Student: The target is a cupin domain-containing protein from Pseudomonadota.

Target sequence: MHKFIALGVMAMCFCTSTVHAATKVTPLLVHDLKGIPGKEGAMLRVDYAPGESDPIHRHNASVFVYVLKGAITMQVKGQAPVTLHEGQTFFEGPDDVHLLGQNASKTEPAEFLAFFVKDKLVPFIFPVH

Starting nanobody sequence: QVKLQESGGGLVQPGESLTLSCAVSVRTFSEYDLGWYRQAPGKQREMVASIDSDGDTEYLDSVKGRFTVSRDNTKNTVKLQMNSLKPEDTAIYYCNAWRVYRLTLFVYWGQGTQVTVSS

Backbone model:
Amino acid sequence: MHKFIALGVMAMCFCTSTVHAATKVTPLLVHDLKGIPGKEGAMLRVDYAPGESDPIHRHNASVFVYVLKGAITMQVKGQAPVTLHEGQTFFEGPDDVHLLGQNASKTEPAEFLAFFVKDKLVPFIFPVH
Amino acid sequence: QVKLQESGGGLVQPGESLTLSCAVSVRTFSEYDLGWYRQAPGKQREMVASIDSDGDTEYLDSVKGRFTVSRDNTKNTVKLQMNSLKPEDTAIYYCNAWRVYRLTLFVYWGQGTQVTVSS
């Protein structure tokens, strides 16, 4: 899980540091897909803090998104961005570049499920240069 | 290689207590989130409790007030104190550790330890 840390530092320094919980990822289920050799299914819960966004990335996987709470904005390269509310869904294919993944709110948290179909030996996230 | 080793499972009577422990062989243990999951016969694996790298905890509703998760970053262990055990708590209990590092999610599972609460 990436954590965003906002540090207030002052000379003299009775500074308090605020540690922000950034994107929090919780694995809910990971299971072999016996009918599809070499693949696994993985259900992750993702929590966005208010105003939080992901770096540009790809998954090399099929990813199904379902929004549990709040609203998120998602964009795949070559498509328009969409804002998703509770109960709405999104799909990302293995060749897609994830341009935008963010909480749609600056003030409220958001939460969604991400279900992956991926190769067992492949990371969930790849950076894009 | 990351290894997770659970211990402390066994057979107990209803109302008794058990402490599960998991030794986690990683270099940066304090950066990991940790969890206990269980799988009863014929059921899906479910998260029972988690404790993140900041020490914040989360519990399955049916175990709140009975189970307590804790971590020791000096011994690289995560524990589950299970009080007031019920037959419904009978399951294989799995230790789990995960982190995001350089945009990669790493997830590791233990082999599990059996907890049986007699009916």

All structures and binding effects here are computed predictions, not measurements.

Counting sequentially along each chain, does changing the binder's L to Y at position 105 strengthen binding?

Tutor: No, predicted binding gets weaker, so the starting design remains the current lead. Neither version of this CDR3 loop yields a reliable pose, so contacts cannot explain why.

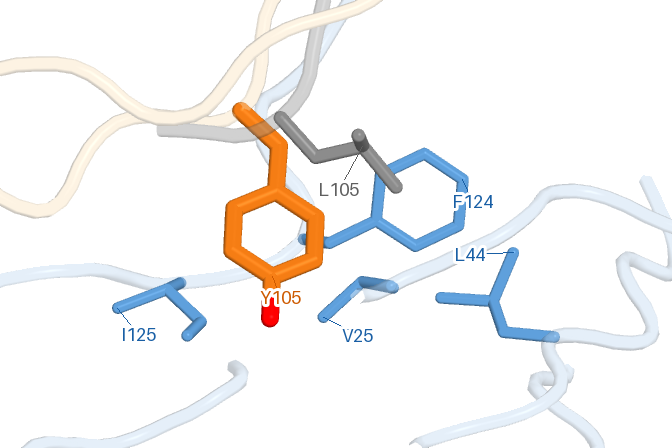
L to Y at position 105, with the old side chain gray, the new one orange, and target V25, L44, F124 and I125 blue. Only one of the repeated predictions is pictured each time, with dashes for its possible hydrogen bonds; some don't hold up in repeat predictions, and the text doesn't count them.

Student: If the current lead acquires L to I at position 103, which way does binding move?

Tutor: Downward, the prediction says, so leucine stays. Isoleucine branches closer to the CDR3 backbone, but again there is no dependable pose to interpret.

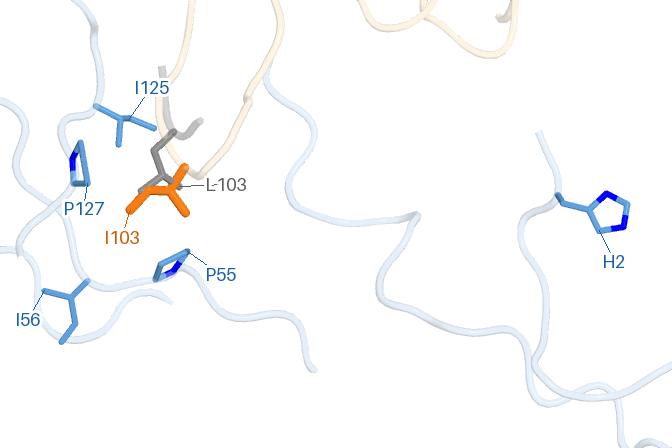
L to I at position 103, near target P55, I125 and P127.

Student: Is it favourable to combine T to Y at position 104, F to M at position 106 and V to I at position 107?

Tutor: Yes, it is predicted to be favourable, and this variant becomes the current lead. A credible pose appears, with CDR3's Y104 against target P123, F126 and P127, and its I107 against target P27 and F124. Binder M106 has no consistent partner. Larger side chains at 104 and 107 plausibly suit these nonpolar rings, but no single change can take the credit.

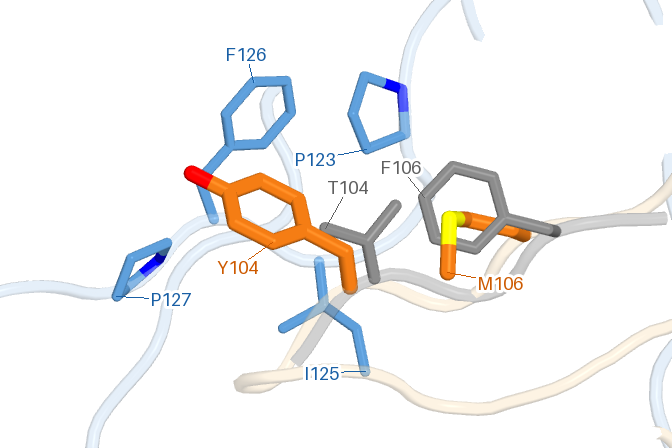
T to Y at position 104 and F to M at position 106, with target P123, I125, F126 and P127.

Student: Does L to G at position 105 make this a weaker binder?

Tutor: No, a stronger one in the prediction, and glycine is kept. Leucine rests on target V25 and F124, whereas glycine forms a backbone-to-backbone hydrogen bond with F124. Binder V100 also gains contact with target V25, and binder M106 with target V122. Removing the side chain probably lets the loop settle closer.

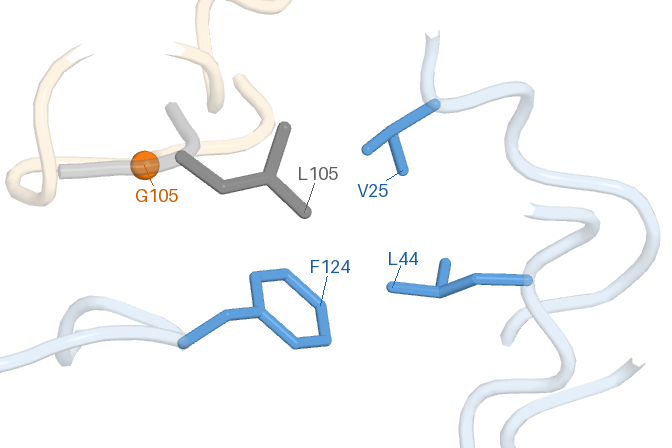
L to G at position 105, beside target V25, L44 and F124.

Student: How do L to F at position 103 and Y to F at position 104 together alter the interaction?

Tutor: They leave its predicted strength about the same, and neither is kept. Binder L103 lies against target P55 and P127, and binder Y104 against P127, while both phenylalanines only graze target I125. The sparser contacts do not explain the level result.

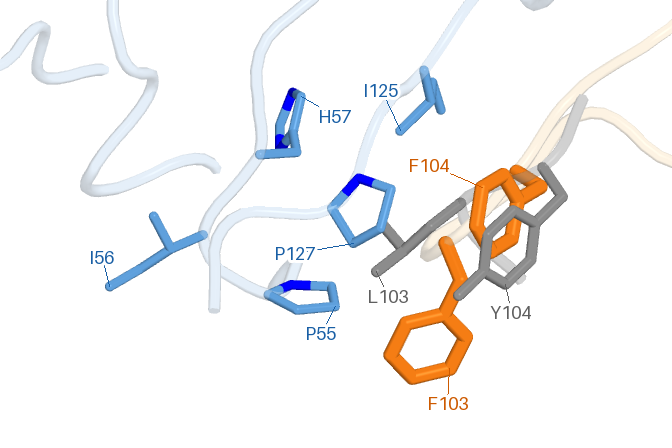
L to F at position 103 and Y to F at position 104, with target P55, I125 and P127.

Student: Does D to R at position 52 make the binder stickier?

Tutor: No, it is modelled as about equally sticky, so aspartate stays. This CDR2 residue touches target K24 and forms a salt bridge with it. Arginine keeps the contact but loses the bridge, suggesting that the charge pair is not essential.

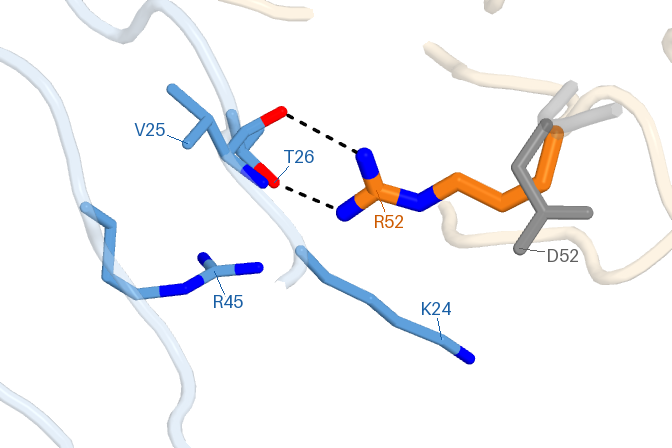
D to R at position 52, near target K24, T26 and R45.

Student: Does I to V at position 107 strengthen binding?

Tutor: No, computed binding gets weaker, and isoleucine stays. Both residues meet target P27 and F124, but valine is one carbon smaller and probably fills the space less well.

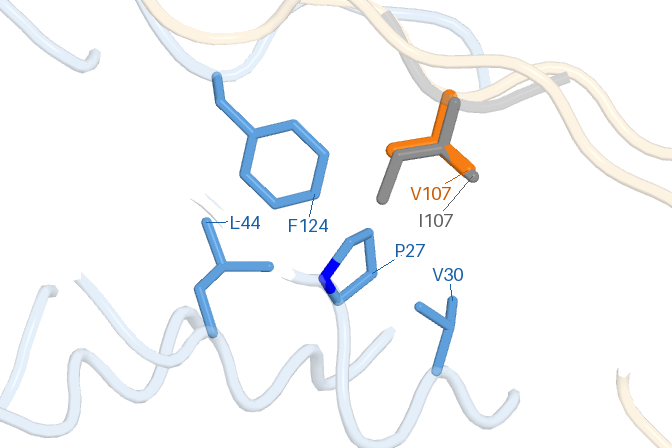
I to V at position 107, among target P27, V30, L44 and F124.

Student: With I to T at position 107 instead, where would binding go?

Tutor: Sharply downward, by prediction, so the current lead stands. Where isoleucine sits against target P27 and F124, threonine leaves the binder without a reliable pose. It is about valine's size, so its hydroxyl is the likely extra burden on this nonpolar patch.

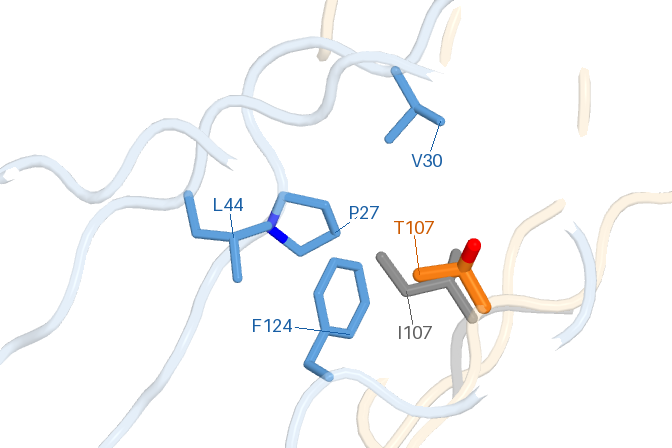
I to T at position 107, among target P27, V30, L44 and F124.

Student: Is a variant with T to P at position 57, G to L at position 105 and I to A at position 107 favourable?

Tutor: No, it is predicted to be highly unfavourable and is dropped. In the current lead, CDR2's T57 has no regular target contact, G105 hydrogen-bonds to target F124, and I107 covers target P27 and F124. The variant cannot be placed with confidence. Crowding at 105 and lost packing at 107 would fit earlier results, but neither can be separated from the proline's effect.

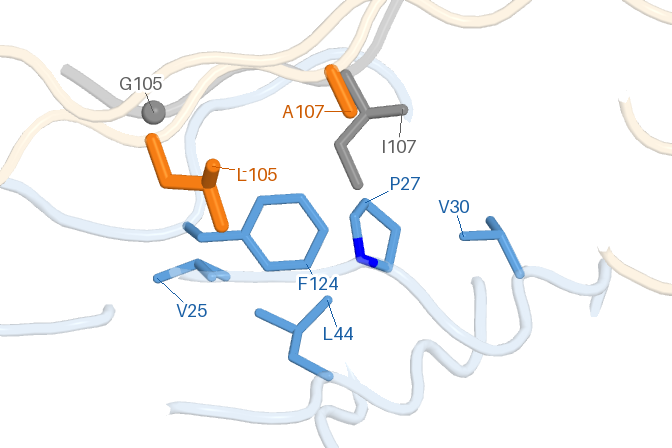
G to L at position 105 and I to A at position 107, with target V25, P27 and F124.

Student: Do M to F at position 106 and I to V at position 107 make a weaker binder?

Tutor: Yes, weaker as modelled, so neither is kept. Position 106 still meets target L121, V122 and P123, and position 107 still meets target P27 and F124. Valine alone is already unfavourable, so phenylalanine is not necessarily to blame.

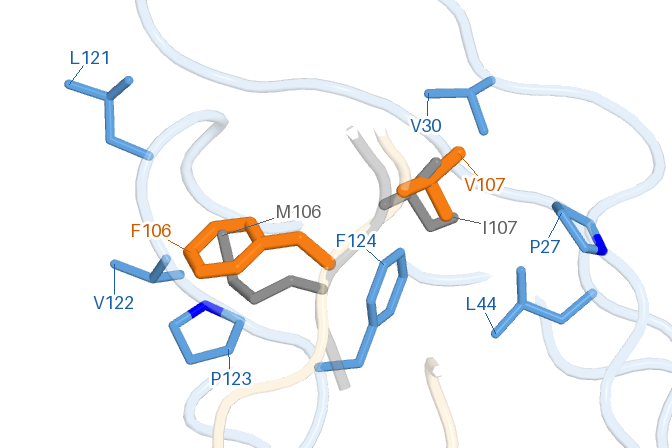
M to F at position 106 and I to V at position 107, with target P27 and L121 through F124.

Student: How does G to R at position 105 alter the interaction?

Tutor: The predicted interaction is greatly diminished, and glycine stays. The pose with its backbone bond to target F124 gives way to no trustworthy arrangement. A long, charged side chain probably cannot fit where the backbones approach so closely.

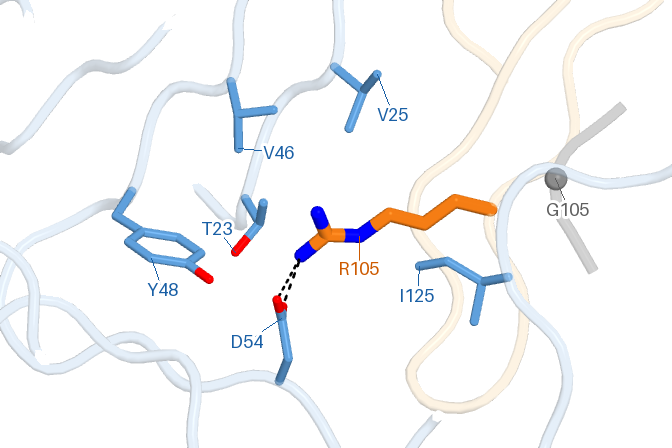
G to R at position 105, near target V25, Y48, D54 and I125.

Student: Does R to D at position 102 make the binder stickier?

Tutor: Yes, it is expected to be stickier, and this variant becomes the current lead. Arginine at this CDR3 position has no lasting target contact, and aspartate only brushes target I125. Charge or loop shape might matter, but the contacts do not explain the gain.

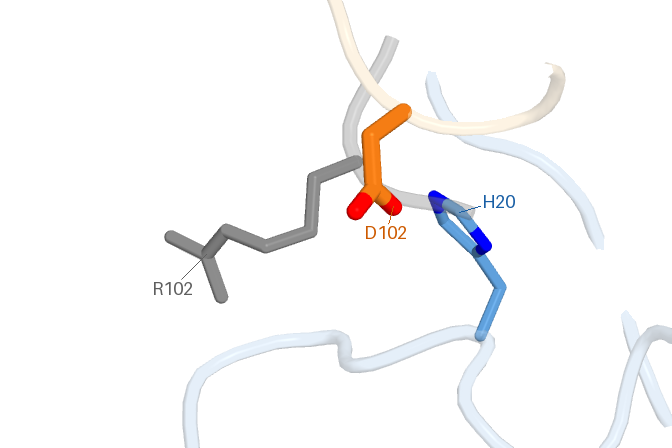
R to D at position 102, with target H20.

Student: Do D to G at position 56 and N to S at position 96 strengthen binding?

Tutor: Yes, they strengthen predicted binding, and both carry forward. Neither position, in CDR2 and CDR3 respectively, holds a contact with the target before or after. The effect may be indirect and cannot be assigned to either change.

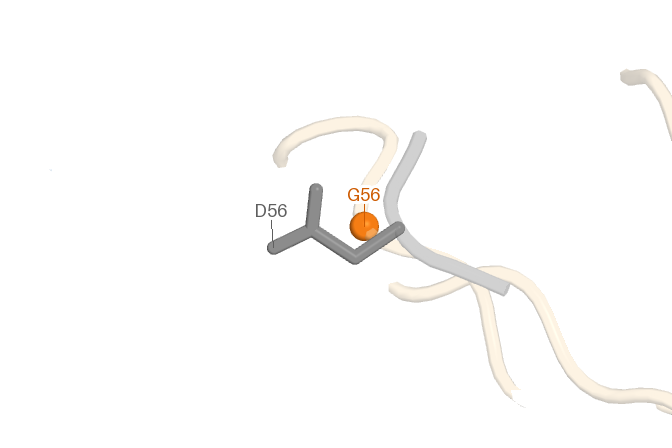
D to G at position 56, with no target residue near enough to draw.

Student: If the current lead takes T to I at position 28 and E to L at position 31, which way does binding move?

Tutor: Probably nowhere; the prediction stays flat and neither is adopted. Both CDR1 positions become more hydrophobic, but neither engages the target in either form.

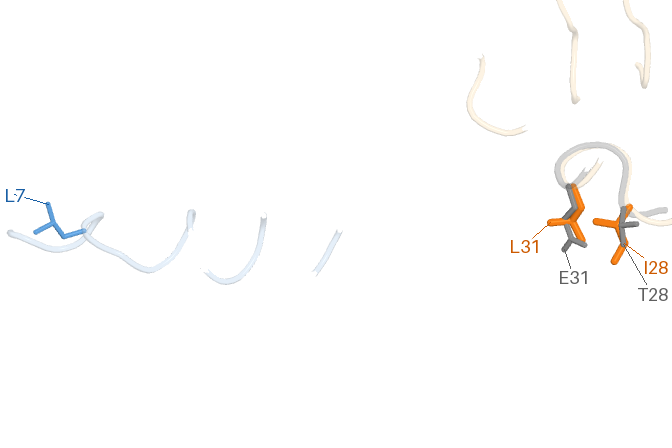
T to I at position 28 and E to L at position 31, with target L7.

Student: Is T to I at position 28 favourable alongside D to A at position 54?

Tutor: The pair is computed to be neutral, so the current lead is unchanged. These CDR1 and CDR2 positions have no stable target contacts to lose, and they gain none.

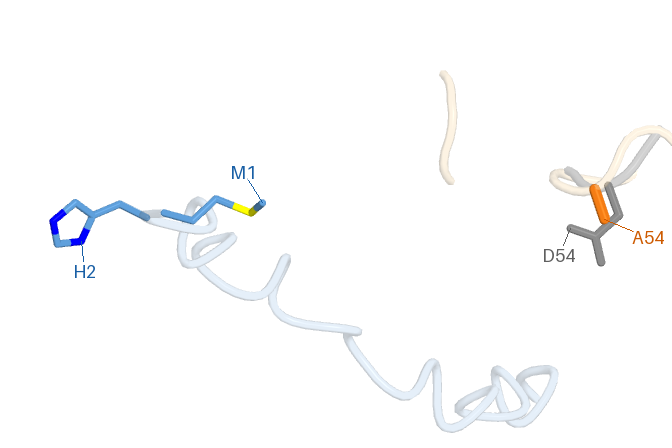
D to A at position 54 of the binder, with target M1 and H2.

Student: Does Y to K at position 101 make a weaker binder?

Tutor: Yes, weaker by prediction, so tyrosine stays in CDR3. It lies against target T23, V25 and D54 and hydrogen-bonds to that aspartate. Lysine instead forms a salt bridge with target E52. Meanwhile, binder V100 loses target F124, and binder Y104 loses target F126 and its backbone bond to target I125. One charge pair apparently cannot repay that wider loosening.

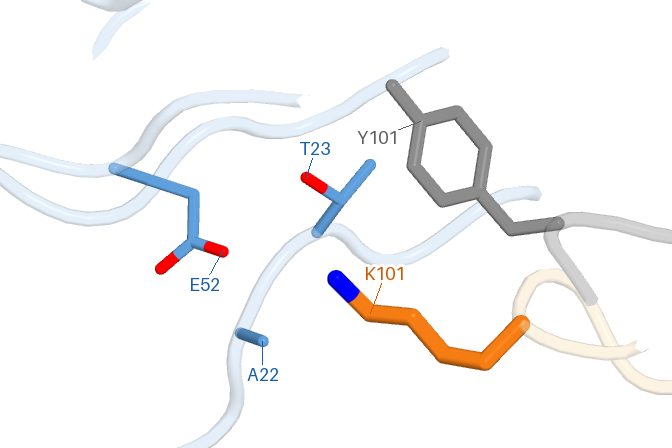
Y to K at position 101, with the old binder overlaid on the new pose near target A22, T23 and E52.

Student: How does E to L at position 31 alone alter the interaction?

Tutor: It leaves the modelled interaction essentially unaltered, and glutamate stays. Neither side chain finds a steady target partner from CDR1.

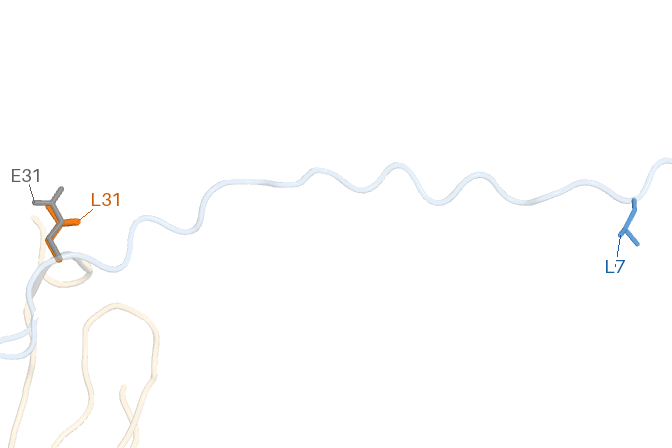
E to L at position 31, with target L7.

Student: Do Y to E at position 101, Y to T at position 104 and M to Y at position 106 make the binder stickier?

Tutor: No, far less sticky in the prediction, so the variant is dropped. Position 101 loses target T23, V25 and D54. Position 104 gives up its packing against target P123, F126 and P127 and its backbone bond to I125, merely skimming P123 and F124. Position 106 trades packing along target L121 through P123 for a hydrogen bond to L121's backbone. Binder V100 also loses target F124. The combined loss of packing is the likely cause.

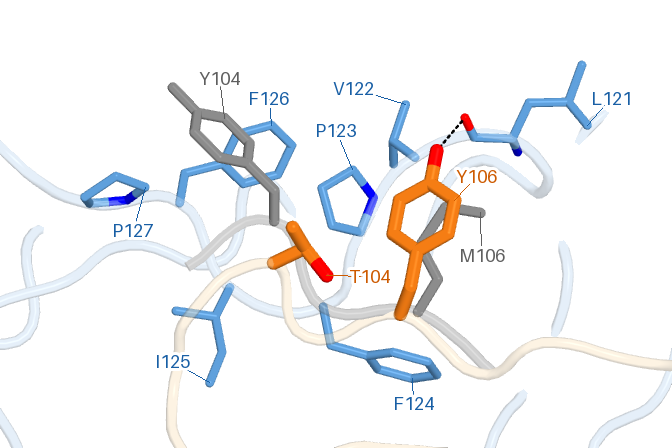
Y to T at position 104 and M to Y at position 106, along target L121 through P127.

Student: Which design is best overall?

Tutor: The current lead, carrying G56, S96, D102, Y104, G105, M106 and I107. Its predicted binding is far better than the starting design's, with moderate confidence in the interface.

Its sequence: QVKLQESGGGLVQPGESLTLSCAVSVRTFSEYDLGWYRQAPGKQREMVASIDSDGGTEYLDSVKGRFTVSRDNTKNTVKLQMNSLKPEDTAIYYCSAWRVYDLYGMIYWGQGTQVTVSS

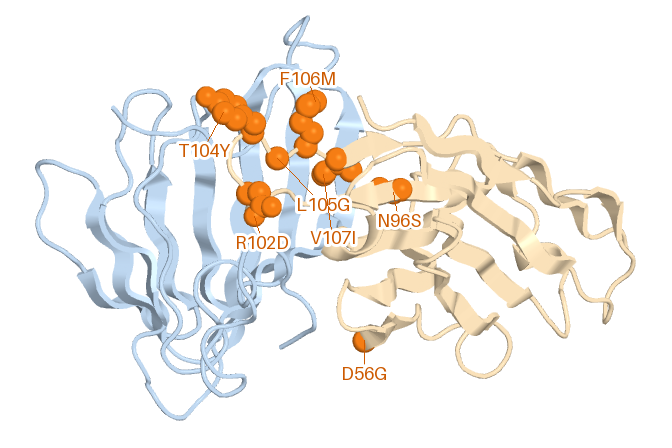
The final complex, with the target pale blue, the binder pale orange, and side chains that differ from the start as orange spheres.

Student: What does this target want from a binder?

Tutor: The predictions favour a CDR3 that lies along the target's nonpolar L121 to P127 loop and reaches the strand holding V25 and P27. Binder positions 104 and 105 pair backbones with target I125 and F124, and glycine is preferred at 105. Around them, the predictions favour isoleucine at 107 for nonpolar packing and tyrosine at 101 for packing plus a hydrogen bond. An aromatic ring at 104 and methionine at 106 also fit, though neither is tested alone, and binder V100 and L103 add hydrophobic contact.

Further out, binder Y37 and W98 hydrogen-bond to the target strand's backbone, while binder D52 and E58 form salt bridges with target K24 and R45. Of these, only D52 is varied, and its bridge appears dispensable. Binder D102 and the G56 and S96 pair are favoured for reasons the contacts leave open.

The predictions argue against bulk at 105, smaller or polar residues at 107, and charge in place of the ring at 101. Added hydrophobicity at binder positions 28, 31 and 54, which lack steady contacts, brings no expected gain.